# Fitting an antibody Fv to a charged face of yeast Cdc24

This site on cell division control protein 24 (Cdc24) from Saccharomyces cerevisiae posed a problem of mixed chemistry. Its strands placed arginines close to hydrophobic side chains, and the neighbouring helix and loops added acids, amides and a lysine. A binder had to cover the nonpolar patches without leaving the charges between them short of partners or water.

Target sequence: GPLGSILFRISYNNNSNNTSSSEIFTLLVEKVWNFDDLIMAINSKISNTHNNNISPITKIKYQDEDGDFVVLGSDEDWNVAKEMLAENNEKFLNIRLY

Starting Fv: VH: QVQLQESGAEVMKPGASVKISCKATGYTFTSHFMEWMKQRPGGGLEYIGEIDLEEGITYYNEKFKGKATFTADTSSNTAYMQLSSLTSEDSAVYYCARKGFKGQYWGQGTTLTVSS VL: DIELTQSPATLSVTPGDSVSLSCRASQSVDDILHWYQQKSHEPPRLLIKYATELESGIPSRFSGSGSGTDFTLSINSVETEDFGMYFCGQPLSDPVTFGGGTKLEIK

Folding the sequences together gives this model.
């Protein structure tokens, strides 16, 4: 497979605005994607599952190597996450979406 | 050191329900998802599903929807799986597991025997 | 669901033999495939992650190869502690699935 793929395991909590469509799912992303590409891929996956009955995503967090969930909100945050994965020989991130 | 301790072996009658526990120590309980697996005699492994222990959000393999229910008690760092309407097909060893950064950890397994 | 088919079901060998175990996926899983060892009365233990990466603490006589749909676990010079069950698993797509296993037993 692609040398630059990372697997997101996503926990999506969609309880805002009285919409309830919470779920856990996986999404294979590419290291070469920028943050906007990640957002587009996540939104596409959720939209296909929920037929456009979704709340806007307001926050994304990923689990760091110490087990703490930290904000993923920019290209810089994404680069930090990718460096962490490379340093630890991992291709997998636990993600919480809000 | 990370440790997952499951509840002891169970012998149950068909039609009953059982609740298997998985107590976690050595890490922040709610920082990880908890996964559940089934292994019948003959060795095959089946993924039942998982729970986000912080948010309470669950995923169930379609094969186990209506059979398995995940809950947790964060005050006691214990995850639970309830199996309902037991049949002989539910006789198996059940594992909880925490997977992620710095290794994978599995409980020791809970043997469930369903017989009359 | 992505089906993983392992072969052979049983492999009888003498310590010192070298062996290869096969895992075939019903559709591509890229390199997102793990190998597990399970000894009697124990939970599975991760041996190889991402098709080829040896987990910390696993002896170098174990190696993995493959990508896409065809994967191989190799054991160079089997030792007595290697006898047991071997599973492949894919966490790429929900639900997570496992192969049926290969039993490695003493001849």
């Amino acid at each position: 497979g692609p040398l630059g793929s990372i697997l997101f395991r996503i926990s999506y909590n969609n309880n805002s605005n009285n919409t309830s469509s919470s779920e856990i799912f996986t999404l294979l992303v590419e290291k070469v994607w920028n943050f906007d590409d990640l957002i587009m891929a996540i939104n596409s996956k959720i939209s296909n599952t929920h037929n456009n009955n979704i709340s806007p995503i307001t926050k994304i967090k990923y689990q760091d190597e110490d087990g703490d969930f930290v904000v993923l909100g920019s290209d810089e945050d994404w680069n930090v996450a990718k460096e962490m994965l490379a340093e630890n020989n991992e291709k997998f991130l636990n993600i919480r979406l809000y | 050191q990370v440790q997952l301790q499951e509840s002891g072996a169970e012998v149950m009658k068909p039609g009953a329900s059982v609740k298997i526990s998985c107590k976690a120590t050595g890490y922040t309980f709610t920082s990880h998802f908890m996964e559940w697996m089934k292994q019948r005699p003959g060795g095959g492994l089946e993924y039942i599903g998982e729970i986000d222990l912080e948010e309470g959000i669950t995923y169930y393999n379609e094969k186990f929807k209506g059979k398995a229910t995940f809950t947790a008690d964060t005050s006691s760092n214990t995850a639970y799986m309830q199996l309902s309407s037991l049949t002989s097909e539910d006789s198996a060893v059940y594992y909880c597991a925490r997977k992620g950064f710095k290794g994978q950890y599995w409980g020791q397994g809970t043997t469930l025997t369903v017989s009359s | 669901d992505i089906e993983l088919t392992q072969s052979p079901a049983t492999l009888s060998v003498t310590p010192g033999d070298s062996v290869s175990l096969s895992c075939r996926a019903s559709q591509s899983v890229d390199d997102i495939l793990h190998w597990y060892q399970q000894k009697s009365h124990e939970p599975p233990r991760l041996l190889i992650k991402y098709a080829t990466e040896l987990e910390s603490g696993i002896p170098s006589r174990f190696s993995g190869s493959g990508s896409g749909t065809d994967f191989t676990l190799s054991i160079n010079s089997v030792e007595t502690e290697d006898f047991g069950m071997y599973f492949c698993g894919q966490p790429l797509s929900d639900p997570v699935t496992f192969g049926g296993g290969t039993k490695l037993e003493i001849k």

All structures were computed, and every verdict on binding was a prediction drawn from the modelled interface, with nothing measured. Numbering runs sequentially along each chain instead of following an antibody scheme. Binder residues are marked VH or VL, and all others belong to the target. Each variant was built on the best design so far, called the parent, and compared with it.

## CDR-H1 beside Gln63

The first variant carried VH Ser31Asn. In the starting design, this serine made a hydrogen bond through its backbone to the target's Gln63.

Predicted binding was stronger, and the variant became the parent. VH Asn31 kept the backbone bond, lay against Gly67, and formed hydrogen bonds to the Gly67 backbone and to Asp68. The longer amide side chain probably reached polar partners that serine could not. Contacts also moved elsewhere: VH Phe33 met Asn94 and VL Ile32 met Leu28, while VH Glu55 lost its bond to Tyr98 and VH Tyr59 eased away from Ile24.

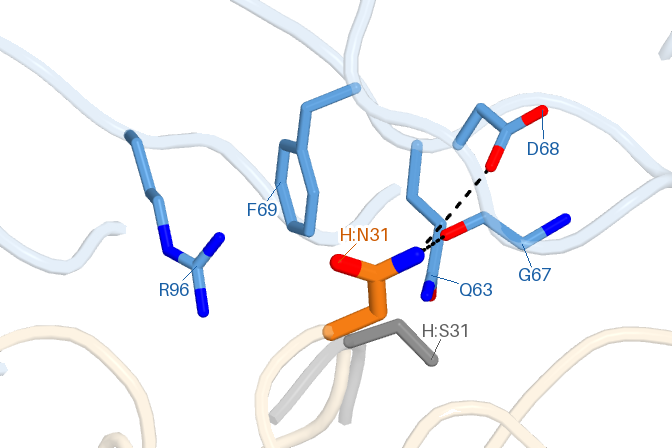
VH Ser31Asn near Gln63, Gly67 and Asp68, with the old side chain in gray, the new one in orange and target residues in blue. Only one of the repeated predictions is pictured each time, with dashes for its possible hydrogen bonds; only those that persist from model to model count as bonds in the text.

Next door, VH His32Asn replaced a ring that both rested on Gln63 and hydrogen-bonded to it.

The change was predicted to destabilize the complex greatly and was dropped. The Fv shifted, leaving VH Asn32 only grazing Gly67, Asp68 and Phe69. VH Asn31 lost its bonds to Gln63 and Gly67, and VH Thr30 traded its bond to Arg96 for one to Asp68. Asparagine can mimic some of histidine's hydrogen bonding, so the missing bulk of the ring was the likelier cause.

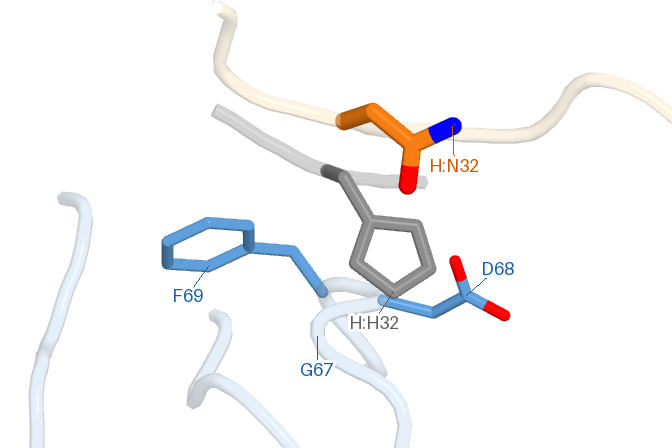
VH His32Asn near Gly67, Asp68 and Phe69, with the parent overlaid on the new pose.

## The strands bearing Arg9 and Ile24

VH Tyr59Val shortened a CDR-H2 side chain that, in the parent, only brushed Arg9 and Ile24.

Predicted binding was about the same, so the tyrosine stayed. Valine settled against Ile24, a reasonable pairing of two branched hydrocarbons. That small contact may simply have made up for whatever the loosely engaged ring had offered.

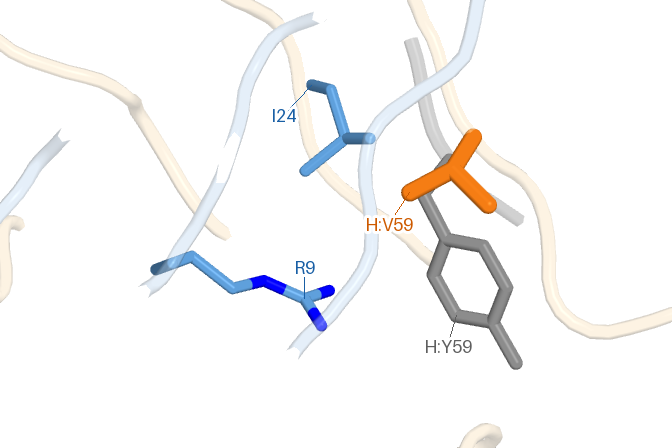
VH Tyr59Val beside the target's Arg9 and Ile24.

VH Phe33Leu altered a CDR-H1 residue whose ring lay across Arg9, Ser11 and Asn94.

This variant had much weaker predicted binding and was set aside. The Fv adopted a different pose, with VH Leu33 against Leu3 near the target's N-terminus. Leucine kept the hydrophobic character but not the shape, which suggested that the original site depended on a close fit to the flat phenyl ring. Such a ring can also interact favorably with an arginine's guanidinium group.

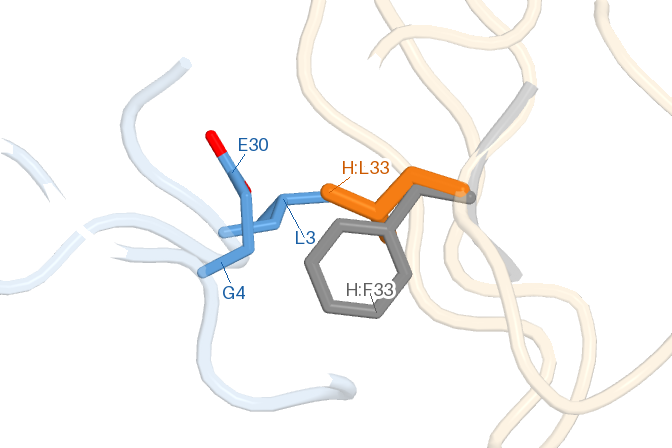
VH Phe33Leu near Leu3, Gly4 and Glu30, with the parent superimposed on the new pose.

## Around Lys91 and Phe92

In CDR-H3, VH Lys99Tyr put an aromatic ring in place of a lysine that leaned on the target's Phe92.

Binding was predicted to be weaker, and the lysine was retained. Tyrosine also touched Phe92, while VH Phe33 gained contact with Ile24 and VH Glu55 recovered its bond to Tyr98. These contacts did not explain the decline. The lysine's charge or flexibility may have mattered.

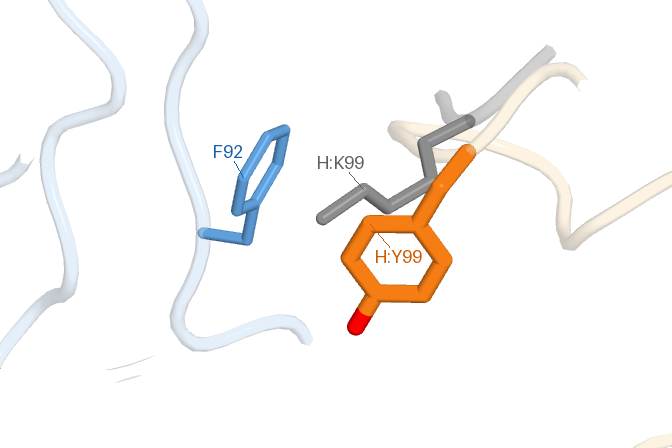
VH Lys99Tyr next to the target's Phe92.

VL Tyr50Asp introduced an acid in CDR-L2, where the tyrosine had rested against Lys91.

The predicted complex was far less stable, and the parent stood. VL Asp50 formed a salt bridge, but with Lys45, elsewhere on the target. Across the interface, VH Asn31 lost Asp68, VH His32 lost its bond to Gln63, and VH Phe33 left Arg9. A short carboxylate probably could not replace the broad surface that a ring offers a lysine's hydrocarbon chain, and nearby Glu90 may have repelled it.

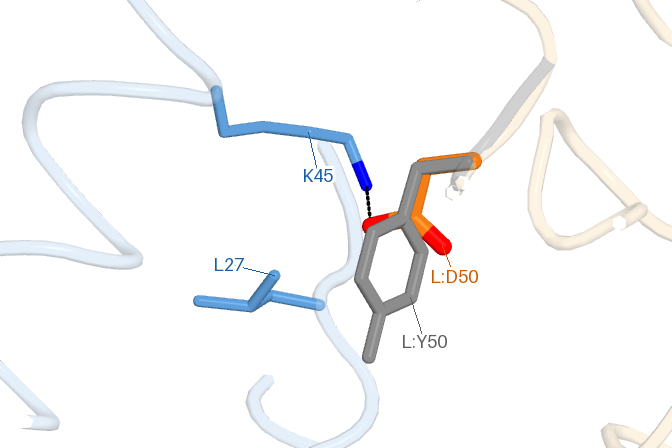
VL Tyr50Asp near Leu27 and Lys45, with the parent laid over the new pose.

## Nonpolar contacts in CDR-H1, CDR-L2 and CDR-H2

VH Phe33Tyr added a hydroxyl to the ring that covered Arg9, Ser11 and Asn94.

Predicted binding fell sharply, and the change was discarded. In a different pose, VH Tyr33 hydrogen-bonded to the Leu3 backbone and touched Leu3, Gly4 and Val32. Aromatic character alone was therefore not enough. Together with the leucine variant, this suggested a site matched closely to phenylalanine, perhaps with no room or partner for a hydroxyl.

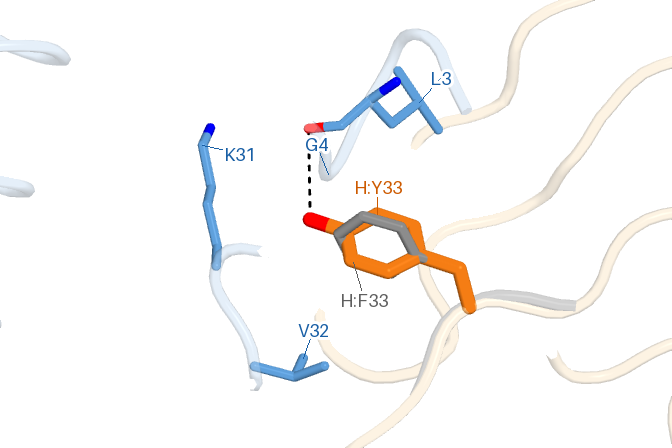
VH Phe33Tyr near Leu3, Gly4, Lys31 and Val32, with the parent overlaid on the new pose.

VL Tyr50Arg placed a long, positive side chain where the ring had met Lys91.

Much weaker binding was predicted, so the tyrosine remained. The Fv docked differently, and VL Arg50 lay against Leu27. Since both charges had fared badly here, the simplest inference was that this position needed the neutral ring more than a charged partner for either Glu90 or Lys91.

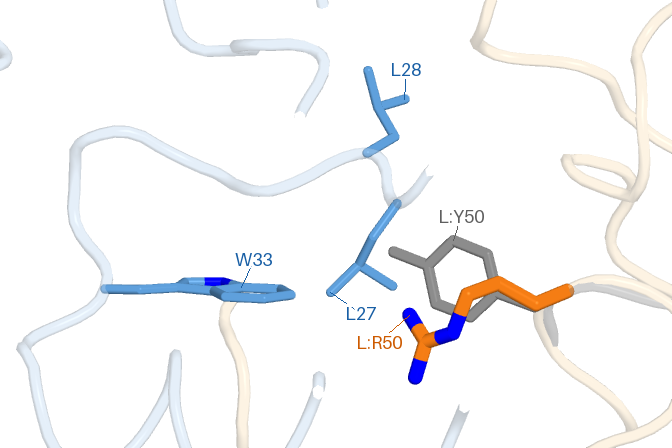
VL Tyr50Arg near Leu27, Leu28 and Trp33, with the parent superimposed on the new pose.

VH Ile57Asn made a CDR-H2 position polar. The isoleucine had nestled against Asn13, Ser22, Glu23 and Ile24.

The substitution was predicted to destabilize the complex severely and was not kept. The pose changed, and VH Asn57 made only glancing contact with Leu3. Although much of the original patch was polar, isoleucine probably served it by covering Ile24 and the carbon atoms of its neighbours, a task poorly suited to a water-loving amide.

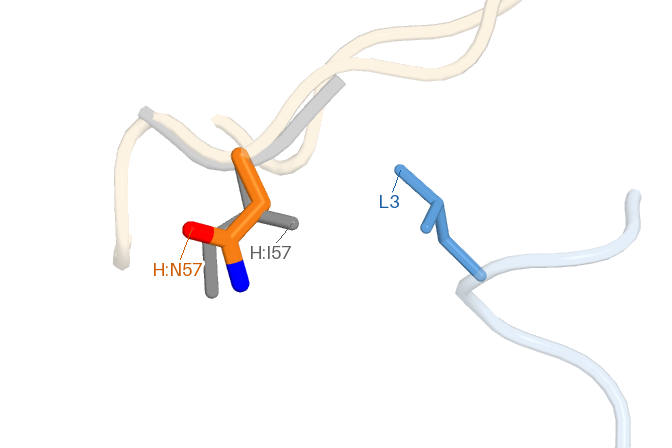
VH Ile57Asn near Leu3, with the parent laid over the new pose.

## The CDR3 loops

VH Phe101Leu reduced a side chain that spanned Glu65, the helix residues Met84, Leu85 and Asn88, and Glu90.

There was no clear change in predicted binding, and the phenylalanine stayed. Leucine held on to Glu65, Met84 and Glu90 but no longer reached Leu85 or Asn88. Elsewhere, hydrogen bonds appeared from VL Tyr50 to Glu90 and from VH Glu55 to Tyr98. Either a smaller hydrophobe was sufficient here, or such gains offset the lost surface.

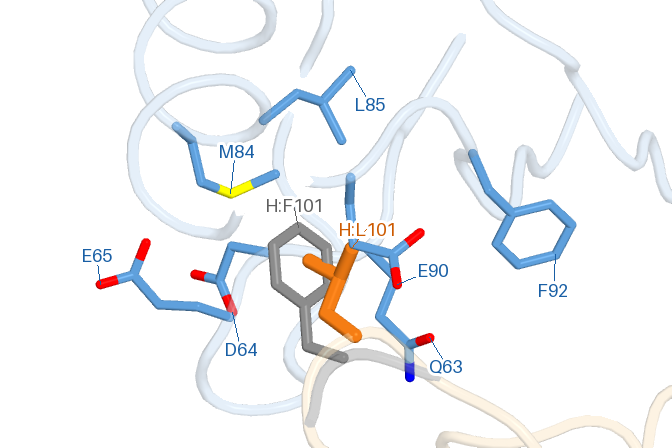
VH Phe101Leu among Glu65, Met84, Leu85 and Glu90.

VL Asp94Leu exchanged an acid for a hydrocarbon in CDR-L3, where the aspartate had formed a salt bridge with Arg9.

The change was predicted to stabilize the complex, and this variant, still carrying VH Asn31, became the parent. VL Leu94 lay along Ile24, Phe25 and Thr26. Arg9 lost a hydrogen bond from VH Tyr47 but gained a salt bridge with VH Glu35, alongside the one with VH Glu50. VH Phe33 also reached Ile24, and VH Glu55 bonded to Tyr98. The likely advantage was that leucine buried more of the strand while other acids satisfied the arginine.

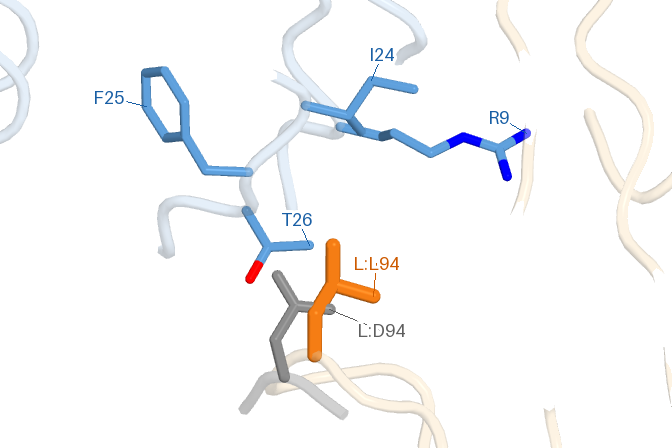
VL Asp94Leu beside Arg9, Ile24, Phe25 and Thr26.

## Polar contacts near Tyr98, Asn89 and Gln63

VH Glu55Leu removed a carboxylate that hydrogen-bonded to Asn13 and Tyr98, on a side chain that also rested against the Tyr98 ring.

Predicted binding held level, and the glutamate was kept. Leucine touched Arg96 instead, and neighbouring VH Glu54 formed a salt bridge with that arginine. The new contacts may have balanced the lost bonds. The bond to Tyr98 had also come and gone in earlier models, hinting that it was not a firm anchor.

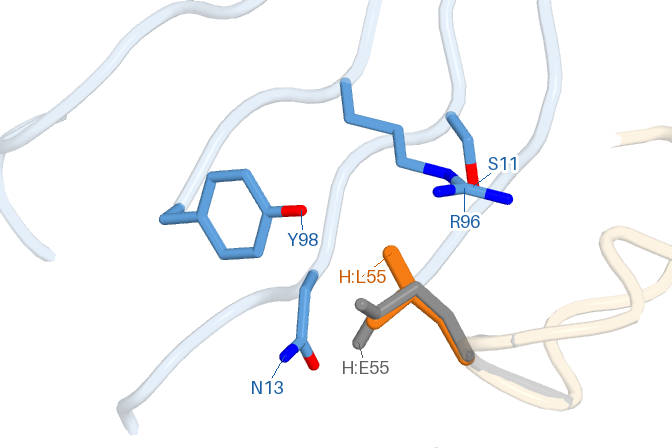
VH Glu55Leu near Ser11, Asn13, Arg96 and Tyr98.

VL Glu53Gln neutralized a CDR-L2 residue that made a hydrogen bond to Asn89.

The predicted stability of the complex was essentially unchanged, as was the choice of parent. Glutamine made a hydrogen bond to Asn89 too. With an uncharged partner, a polar group of the same length apparently served equally well.

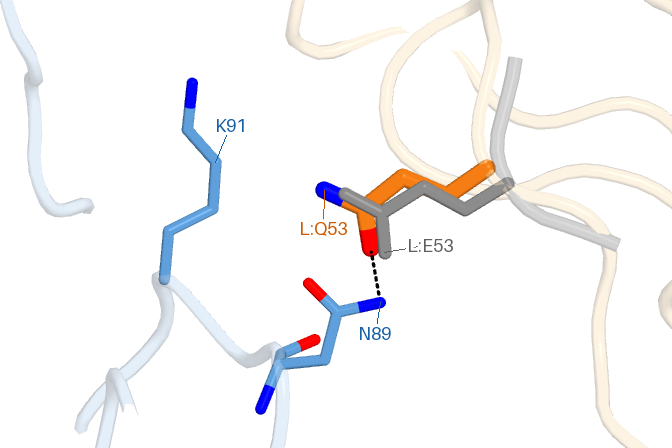
VL Glu53Gln near the target's Asn89 and Lys91.

VH His32Phe put a nonpolar ring in place of the histidine, which in this parent hydrogen-bonded to Gln63.

The variant matched the parent in predicted binding and was not adopted. Phenylalanine rested on Gln63 without the hydrogen bond, suggesting that contact from a ring could stand in for it.

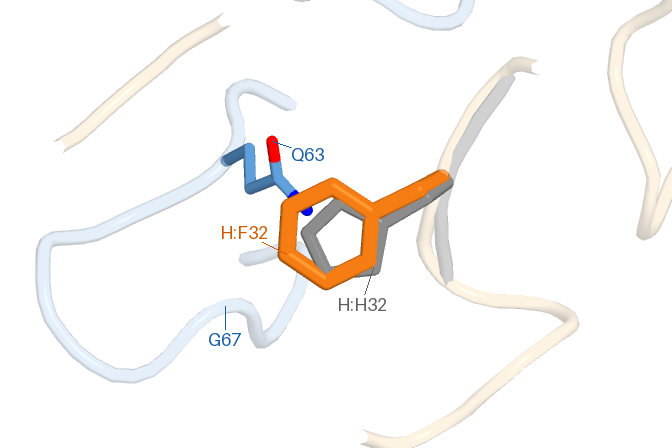
VH His32Phe beside Gln63 and Gly67.

VH His32Tyr replaced the same Gln63-bonded histidine with a larger, hydroxyl-bearing ring.

Predicted binding was neither clearly stronger nor weaker, so the histidine remained. Tyrosine lay against Gln63, and its hydroxyl found no evident target partner. Histidine, phenylalanine and tyrosine had performed alike where asparagine had done badly, which pointed to the ring as the useful feature.

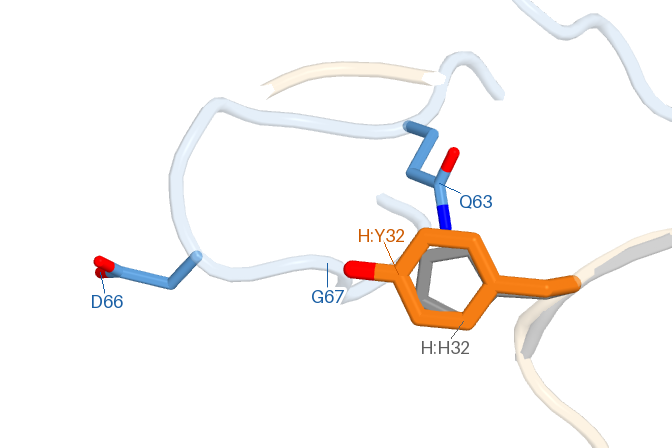
VH His32Tyr near Gln63, Asp66 and Gly67.

## What this face of Cdc24 asks of a binder

The best design carried VH Ser31Asn and VL Asp94Leu. Its predicted binding was much stronger than that of the starting Fv, and its interface was modelled with confidence.

Final Fv: VH: QVQLQESGAEVMKPGASVKISCKATGYTFTNHFMEWMKQRPGGGLEYIGEIDLEEGITYYNEKFKGKATFTADTSSNTAYMQLSSLTSEDSAVYYCARKGFKGQYWGQGTTLTVSS VL: DIELTQSPATLSVTPGDSVSLSCRASQSVDDILHWYQQKSHEPPRLLIKYATELESGIPSRFSGSGSGTDFTLSINSVETEDFGMYFCGQPLSLPVTFGGGTKLEIK

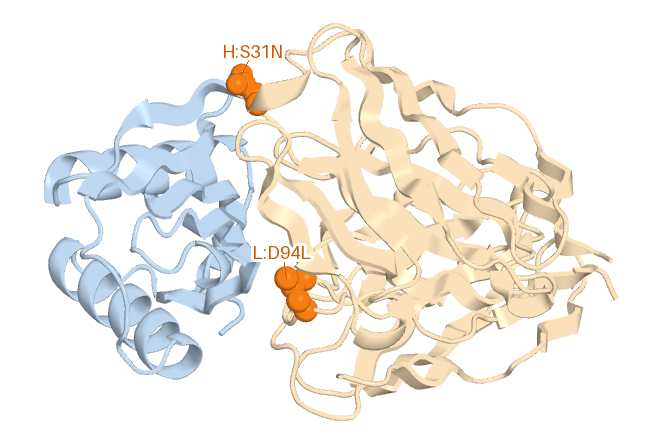
The whole final complex, with the target in pale blue, the Fv in pale orange and the side chains that differ from the start as orange spheres.

The predictions favored nonpolar cover for the target's strands: phenylalanine at VH 33 over Arg9 and Ser11, isoleucine at VH 57 against Ile24, and leucine at VL 94 along Ile24 to Thr26. On the polar flank, they favored asparagine at VH 31 for Gly67 and Asp68, and a ring at VH 32 for Gln63. Tyrosine was preferred at VL 50 beside Glu90 and Lys91, as was lysine over tyrosine at VH 99.

The final model also paired Arg9 with VH Glu35 and VH Glu50, Arg96 with VH Asp52, Glu90 with VL Lys49, and Lys91 with VL Asp31, though none of these binder residues was varied. VH 55, VH 59, VH 101 and VL 53 each tolerated the one alternative tried, without a predicted gain.

Above all, the predictions argued against a charge at VL 50, a small amide at VH 32 or VH 57, and even the conservative leucine or tyrosine at VH 33. At VL 94, they favored covering the strand over supplying another acid to an arginine that already had a partner.